The starting design was a 72-residue helical minibinder set against a DUF4332 domain-containing protein from Cyanobacteriota. All structures and binding outcomes described here came from computation, and none was measured.

Target sequence: MQGKSWPINKLPRLDETTRSRLESLGIQTTEDLLKKGQTAAGKSAIAHHLQQKPQQINKWLIMADLARVESVGCDYCGLLLHGGIASIEQLSQMHPQKLHRQILKLQVSLFKRKDYCPPVETVQKWIQEAKQLIINN

Starting binder sequence: MSKEIKDLFKDLKKLLEKAEKTGKRSDIINAMVVIYEIAELKAKQYPTGKTGKEVAKELEKLAERFKKIVDS

Predicted complex (target, then binder):
Amino acid sequence: MQGKSWPINKLPRLDETTRSRLESLGIQTTEDLLKKGQTAAGKSAIAHHLQQKPQQINKWLIMADLARVESVGCDYCGLLLHGGIASIEQLSQMHPQKLHRQILKLQVSLFKRKDYCPPVETVQKWIQEAKQLIINN
Amino acid sequence: MSKEIKDLFKDLKKLLEKAEKTGKRSDIINAMVVIYEIAELKAKQYPTGKTGKEVAKELEKLAERFKKIVDS
């Protein structure tokens, strides 16, 4: 599987209990999670083992997929998910200014300020790296 | 309020404590994302009414705490 892999505990809101339960399934990295969660049966088995709703497993799978893009990583995967991006395929197809404006809109609507929004150049890098992963995959 | 929102508030408080201690970008972003999650669920579950106002008030308090971390 191409792209970056991260320790599983780097995923947003993945606590030590969840990490330990994933370890017992042989899942220590975001790559392991993606491999075992590729199918509906795999997702259901993970959700059952973690005692979590399938919706939460799907969120972690989406974030693990986005984190394959190095410049996104575990730092920005949650932000992208909340910005409406659910896959590296979708990310690769975004126009940088449009995606930047979507993120900025979220920030302004909640905080009435724009200074914590990544610059458009960072967003451009996310999209270009996602395109490269799609081409190589 | 729903258990889902109550649990997110508990998570947010822990994430704010961590971001305050570490100042790390990842910890700050994790707290910010949970603020967004609560806002979205509030809009979905309690678009109007007393419970929605209570959620919004608590969220505003924690969002101000978040802004202090970013400004420091």
């Amino acid at each position: 599987m191409q792209g970056k892999s991260w320790p599983i505990n780097k995923l947003p809101r993945l606590d030590e209990t969840t990490r330990s339960r994933l370890e017992s399934l042989g899942i220590q990295t975001t790559e392991d999670l993606l491999k075992k969660g590729q199918t509906a049966a795999g997702k259901s088995a993970i959700a059952h083992h973690l005692q979590q709703k399938p919706q939460q497993i799907n969120k972690w799978l989406i974030m693990a997929d986005l984190a394959r893009v190095e410049s996104v990583g575990c730092d920005y995967c949650g932000l992208l998910l909340h910005g409406g991006i659910a896959s590296i395929e979708q990310l690769s197809q975004m126009h940088p200014q449009k995606l930047h404006r979507q993120i900025l809109k979220l920030q302004v609507s909640l905080f009435k300020r724009k200074d914590y929004c990544p610059p458009v150049e960072t967003v451009q890098k996310w999209i270009q790296e996602a395109k490269q992963l799609i081409i190589n995959n | 309020m729903s258990k889902e929102i109550k649990d997110l508030f508990k998570d947010l408080k822990k994430l704010l404590e961590k971001a305050e201690k570490t100042g790390k970008r990842s910890d700050i972003i994790n707290a910010m994302v949970v603020i967004y999650e609560i806002a979205e669920l509030k809009a979905k579950q309690y678009p109007t009414g007393k419970t929605g106002k209570e959620v919004a008030k608590e969220l505003e308090k924690l969002a101000e705490r978040f802004k202090k971390i970013v400004d420091s």

The binder's second helix lay across the target. At one end, its Arg25, Ser26 and Ile29 met a target loop carrying Asp75 and Tyr76. Farther along, its Tyr36 sat among the target's Leu79, His82, Leu106, Gln107, Leu110 and Phe111. The target's Arg13 formed salt bridges with the binder's Asp11, on the first helix, and Glu37, on the second. The third helix ran past the target's Phe111, Arg113 and Tyr116.

Each round mutated the binder and compared the result with the baseline, the best design up to that point.

The first round changed phenylalanine 66 to tyrosine, which greatly improved predicted affinity. On the third helix, Phe66 had packed against the target's Phe111. Tyrosine kept that contact and also reached the target's Tyr116, while the binder's Arg25 gained a salt bridge to Asp75. The added hydroxyl may suit a site where an aromatic surface meets solvent, though contacts shifted too widely to single out a cause. This design became the baseline.

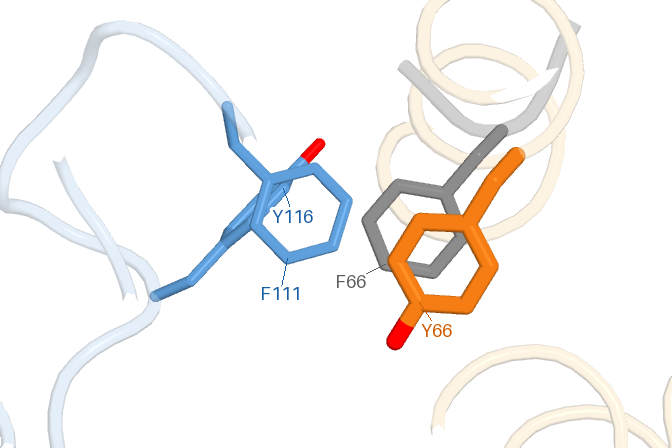
Phenylalanine 66 to tyrosine beside Phe111 and Tyr116, with the old side chain gray, the new one orange and target residues blue. In every panel, a dashed line is a polar contact in that particular model; a bond that most other predictions lack is treated as absent in the text.

With glutamate 37 to aspartate and glutamate 40 to aspartate, the complex was predicted to be about as stable as before. On the second helix, Asp37 kept the salt bridge to the target's Arg13 and added bonds to Lys59 and His82. Asp40 still hydrogen-bonded to His82 but no longer packed against it. Shorter acids apparently served this basic patch equally well, and the baseline stood.

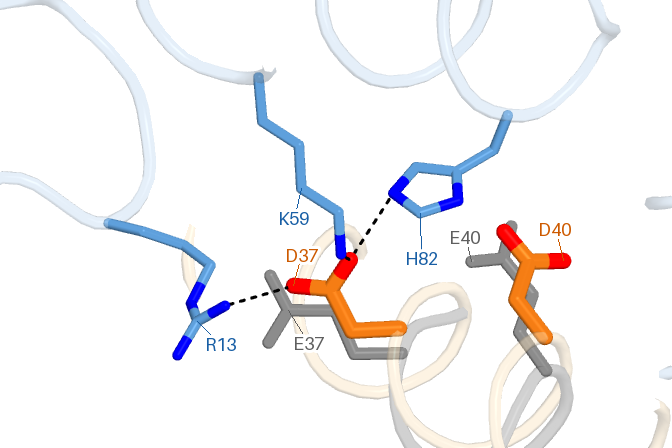
Glutamate 37 to aspartate and glutamate 40 to aspartate, with the target's Arg13, Lys59 and His82.

According to the model, tyrosine 66 to arginine probably impaired recognition. Arginine touched the same target residues, Phe111 and Tyr116, so the contacts alone did not explain the loss. A flexible, charged chain may fit between these rings less well than tyrosine does.

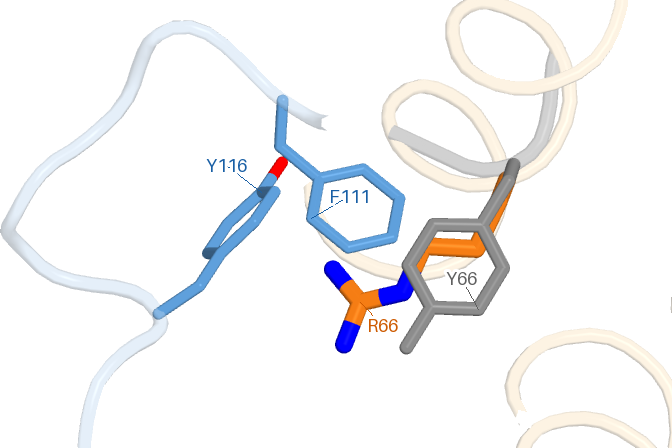
Tyrosine 66 to arginine, with the target's Phe111 and Tyr116.

What isoleucine 35 to alanine did was sharply reduce predicted binding. From the second helix, Ile35 had packed against the target's Leu110 and Phe111, whereas alanine reached only Leu110. Trimming the side chain to a methyl group probably left a gap in this hydrophobic patch.

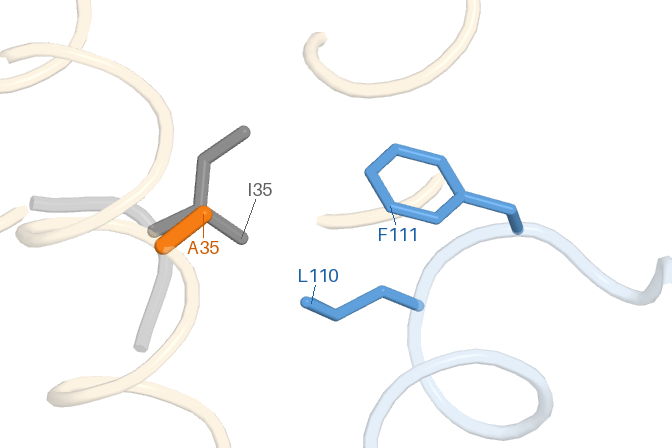
Isoleucine 35 to alanine, with the target's Leu110 and Phe111.

Changing tyrosine 36 to arginine greatly weakened predicted affinity. Tyr36 had nestled against the target's Leu79, His82, Leu106 and Leu110 and hydrogen-bonded to Gln107. The variant could not be placed reliably on the target, plausibly because a charge is costly to bury among leucines.

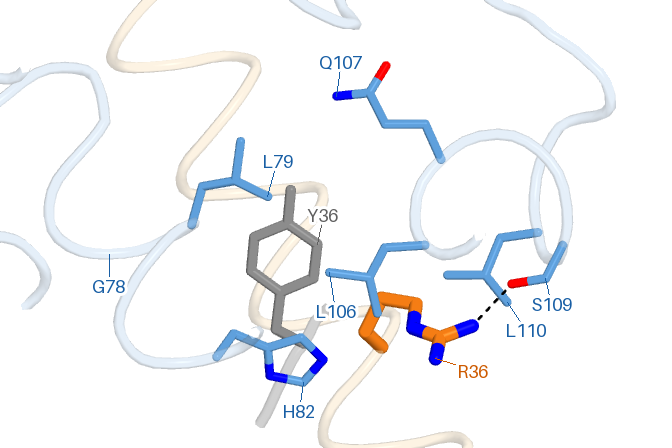
Tyrosine 36 to arginine, with target residues including Leu79, His82, Leu106, Gln107 and Leu110.

Once the binder acquired valine 70 to leucine, the modelled complex was about as stable as before. Both side chains packed from the third helix against the target's Tyr116. The extra carbon found no new partner, and valine stayed.

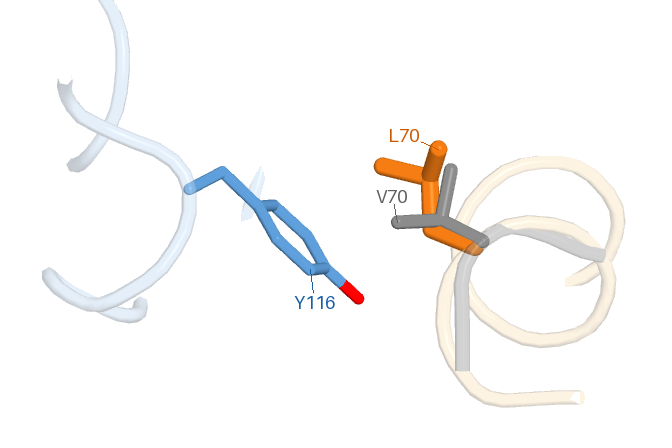
Valine 70 to leucine, with the target's Tyr116.

In the model, valine 70 to isoleucine severely impaired recognition. Valine had rested on the target's Tyr116, but with isoleucine no dependable arrangement of the complex emerged. Neither size nor branching near the backbone explained this alone, since leucine is as large and valine is similarly branched. The precise shape may have mattered.

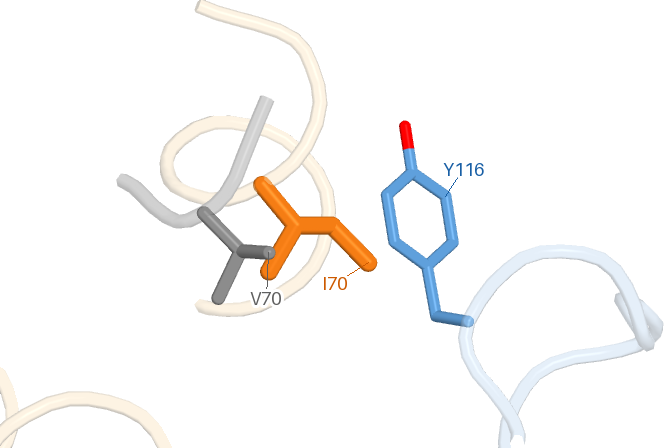
Valine 70 to isoleucine, with the target's Tyr116.

Together, isoleucine 29 to glutamine and glutamate 40 to glutamine left predicted binding much as it was. Gln29 traded packing against the target's Pro12 and Asp75 for hydrogen bonds to the backbone of Cys74 and Asp75. Gln40 held His82 as glutamate had. Neutral amides seemed acceptable at both sites, but the baseline was unchanged.

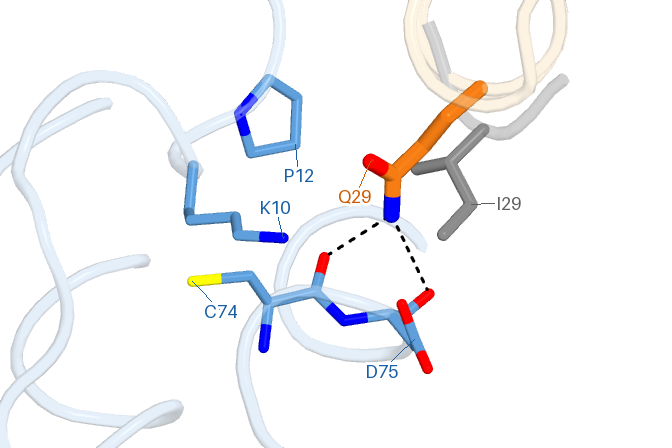
Isoleucine 29 to glutamine, with the target's Lys10, Pro12, Cys74 and Asp75.

Mutating asparagine 30 to tyrosine lowered predicted affinity substantially. Asn30, on the second helix, had hydrogen-bonded to the backbone of the target's Arg13. Tyrosine bonded to the backbone of Asn9 instead and leaned on Pro12, while the binder's Ile29 and Val33 lost contacts with that loop. The bulky ring probably disturbed a close fit.

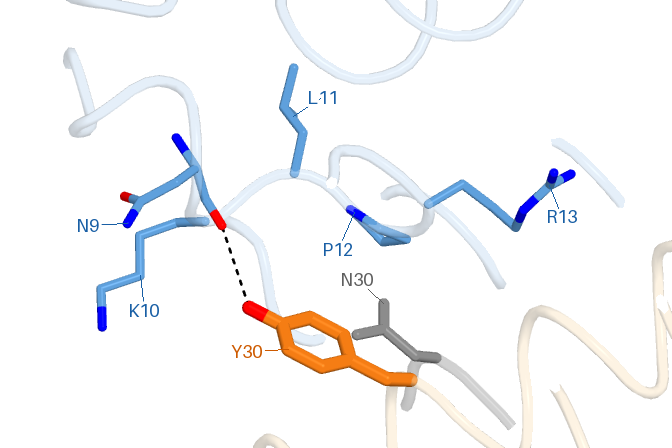
Asparagine 30 to tyrosine, with the target's loop from Asn9 to Arg13.

Given isoleucine 29 to glutamate and glutamate 40 to histidine, the complex was expected to be far less stable. Glu29 lost the packing on the target's Pro12 and only grazed Asp75, while His40 scarcely met His82. An acid beside Asp75 could be repelled where glutamine was tolerated, but the histidine might equally have been responsible.

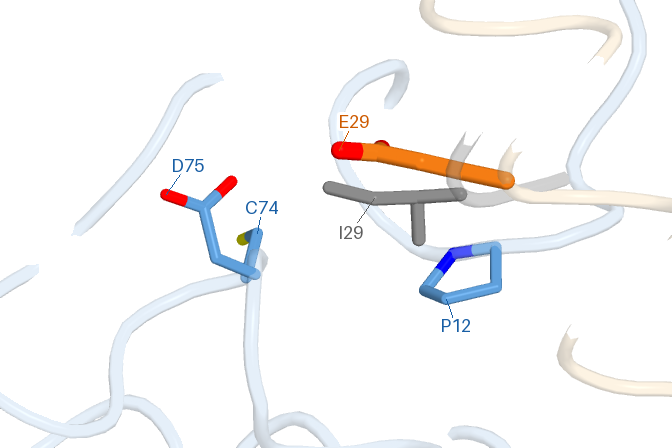
Isoleucine 29 to glutamate, with the target's Pro12, Cys74 and Asp75.

The model suggested that glutamate 37 to glutamine, combined with alanine 63 to phenylalanine, badly impaired recognition. Glu37 had formed a salt bridge with the target's Arg13, and Ala63, on the third helix, had packed against Phe111. The variant had no trustworthy bound structure. Lost charge, added bulk or both could have been the cause.

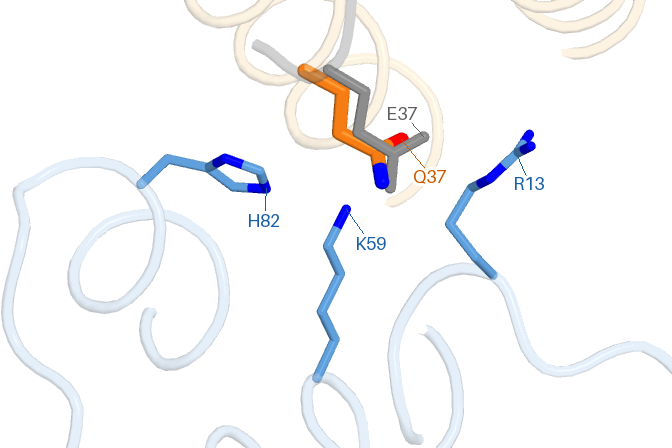
Glutamate 37 to glutamine, with the target's Arg13, Lys59 and His82.

The effect of arginine 25 to lysine with alanine 39 to leucine was a steep drop in predicted binding. Arg25 had packed and paired with the target's Asp75, while Ala39, also on the second helix, had just brushed Leu110. Again the complex could not be modelled with confidence. Lysine keeps the charge but lacks arginine's broad hydrogen-bonding tip, and leucine needs more room than alanine; this round could not separate the two.

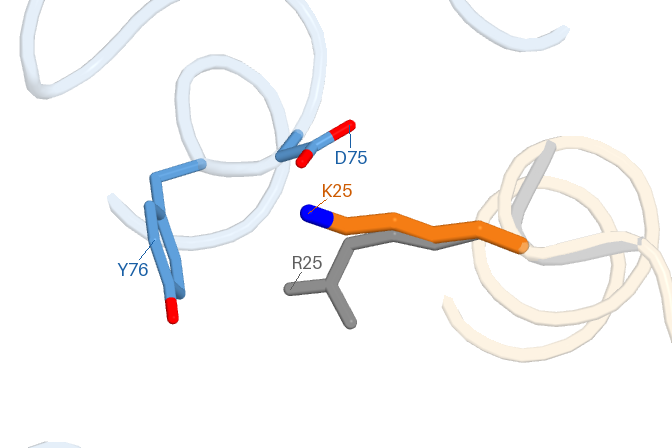
Arginine 25 to lysine near the target's Asp75 and Tyr76, with the variant laid onto the earlier design's pose.

Pairing aspartate 11 to glutamate with methionine 32 to glutamine improved predicted affinity. Glu11 kept the salt bridge to the target's Arg13. On the second helix, Met32 had no consistent partner in the baseline, and Gln32 lightly touched Gln107. The binder's Tyr36 also gained packing on Gly78, and its Glu37 on Arg13 and Lys59. A longer acid or a more polar edge may have helped the helices settle, but neither mutation was tested alone. Both joined Tyr66 in the new baseline.

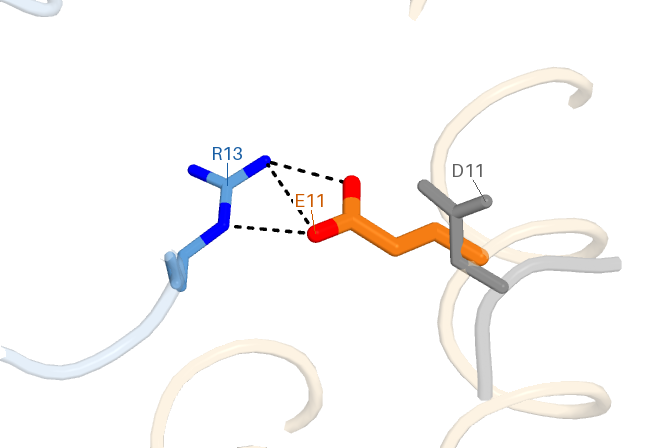
Aspartate 11 to glutamate, with the target's Arg13.

When the binder took on alanine 63 to phenylalanine by itself, the predicted complex was less stable. The ring touched the target's Leu110 as well as Phe111, but the binder's Ile35 lost Leu110 and its Lys67 lost a backbone hydrogen bond to Tyr116. The larger residue seemed to crowd its neighbors, which may also have contributed to the earlier result with Gln37.

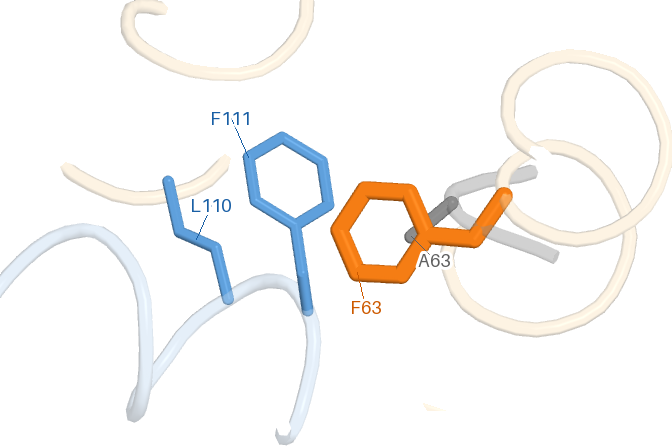
Alanine 63 to phenylalanine, with the target's Leu110 and Phe111.

As modelled, glutamate 11 to tyrosine with valine 34 to arginine probably impaired recognition. Tyr11 gave up the salt bridge to the target's Arg13 for a hydrogen bond to the Leu14 backbone and packing on Asp15. On the second helix, Val34 had packed against Arg13, which Arg34 hardly reached. Removing an acid and adding a base both plausibly made the surface less welcoming to that arginine.

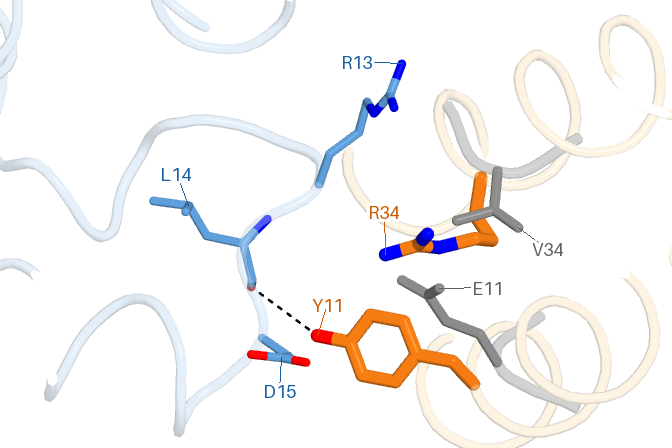
Glutamate 11 to tyrosine and valine 34 to arginine, with the target's Arg13, Leu14 and Asp15.

What tyrosine 36 to leucine did was leave predicted binding essentially unchanged. Leucine lost the target's Gly78 and the hydrogen bond to Gln107 but still packed against Leu79, His82, Leu106 and Leu110. Taken with the arginine result, this suggested that the pocket depended on hydrophobic filling more than on a ring or hydroxyl. Tyrosine was retained.

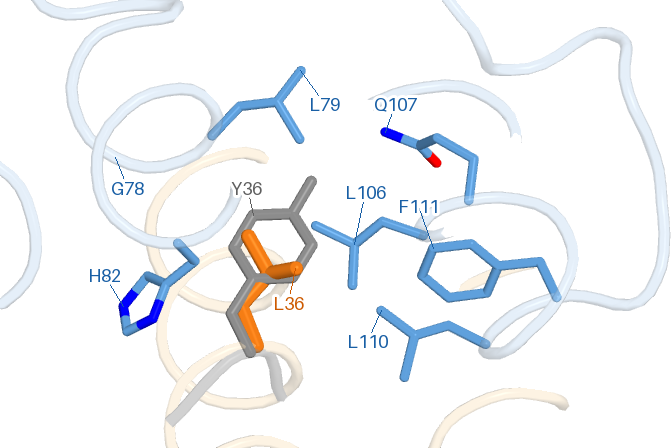
Tyrosine 36 to leucine, with target residues including Leu79, His82, Leu106, Gln107 and Leu110.

Switching alanine 39 to asparagine left predicted affinity about level. Asparagine packed against the target's Leu110, which alanine had only skimmed, while the binder's Glu4 and Glu40 lost salt bridges to Lys53 and Lys59. Gains and losses may have cancelled, and alanine stayed.

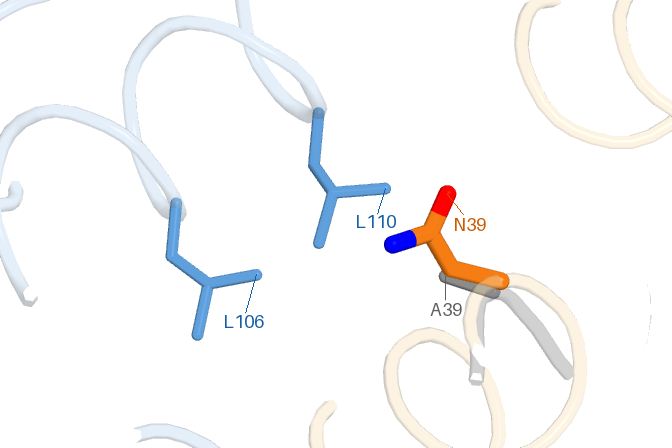
Alanine 39 to asparagine, with the target's Leu106 and Leu110.

With arginine 25 to asparagine and aspartate 71 to valine, the complex was computed to be much less stable. Asn25 offered the target's Asp75 a hydrogen bond in place of a salt bridge. On the third helix, Asp71 had paired with the target's Arg113 and hydrogen-bonded to Tyr116, but valine made only glancing contact with them. Charge pairs vanished at both ends of the interface, and either loss could have dominated.

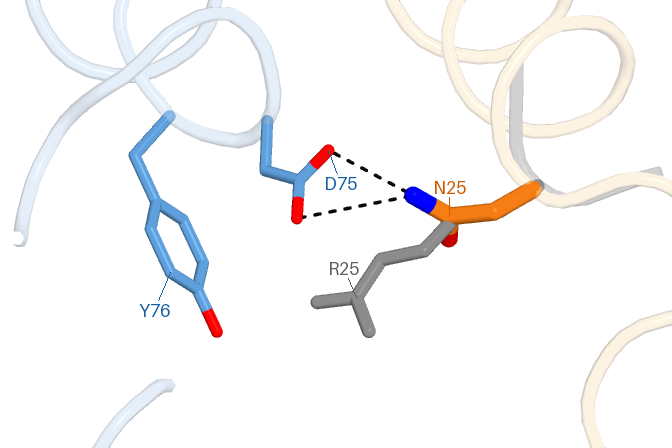
Arginine 25 to asparagine, with the target's Asp75 and Tyr76.

By the model's account, leucine 8 to tryptophan probably left recognition intact. From the first helix, tryptophan packed against the target's Arg13, which leucine had hardly touched. However, the binder's Glu11 lost its salt bridge to Arg13, and Val34 and Glu37 lost their packing there. The ring appeared to replace existing contacts for no net gain, so it was not kept.

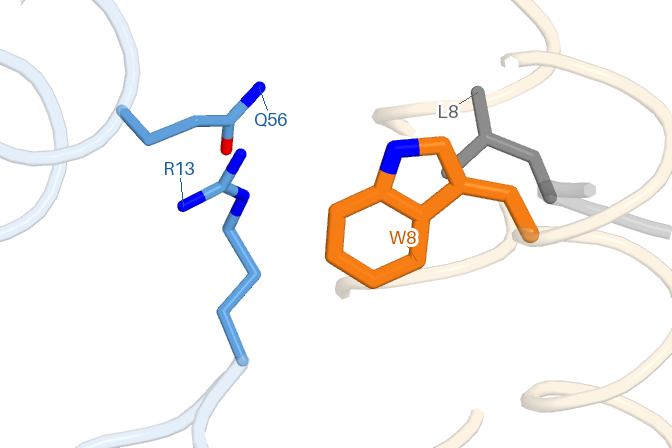
Leucine 8 to tryptophan, with the target's Arg13 and Gln56.

The best design overall carried phenylalanine 66 to tyrosine, aspartate 11 to glutamate and methionine 32 to glutamine. It was predicted to bind far better than the starting design, and its interface was modelled with confidence.

Final binder sequence: MSKEIKDLFKELKKLLEKAEKTGKRSDIINAQVVIYEIAELKAKQYPTGKTGKEVAKELEKLAERYKKIVDS

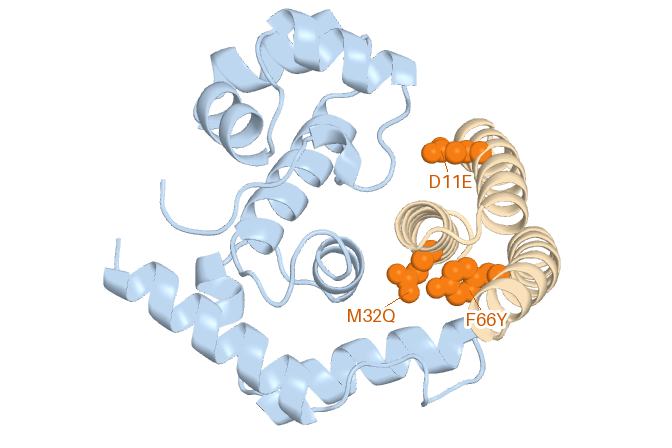
The whole final complex, with the target pale blue, the binder pale orange and the side chains that differ from the start as orange spheres.

For this target, the predictions favored a well-fitted hydrophobic center. Binder position 36 needed a hydrophobic side chain, tyrosine or leucine, among the target's Leu79, His82, Leu106 and Leu110. Around the target's Phe111, they favored isoleucine's bulk at 35, a small alanine at 63 and tyrosine at 66. Valine or leucine at 70 suited the target's Tyr116, and Asn30 suited the backbone of its Arg13 loop.

Around that center, the predictions favored complementary charges: binder acids at 11 and 37 facing the target's Arg13, Arg25 facing Asp75, and Asp71 facing Arg113. Glutamate, aspartate or glutamine at 40 could bond to the target's His82, and Gln32 accompanied Glu11 in a predicted gain. These preferences were less certain because they rested on paired mutations.

The clearest things to avoid, by the same predictions, were arginine at 36 or 66, alanine at 35, large rings at 30 or 63, and isoleucine at 70. An acid at 29 or a base at 34, each facing a like charge on the target, also warranted caution.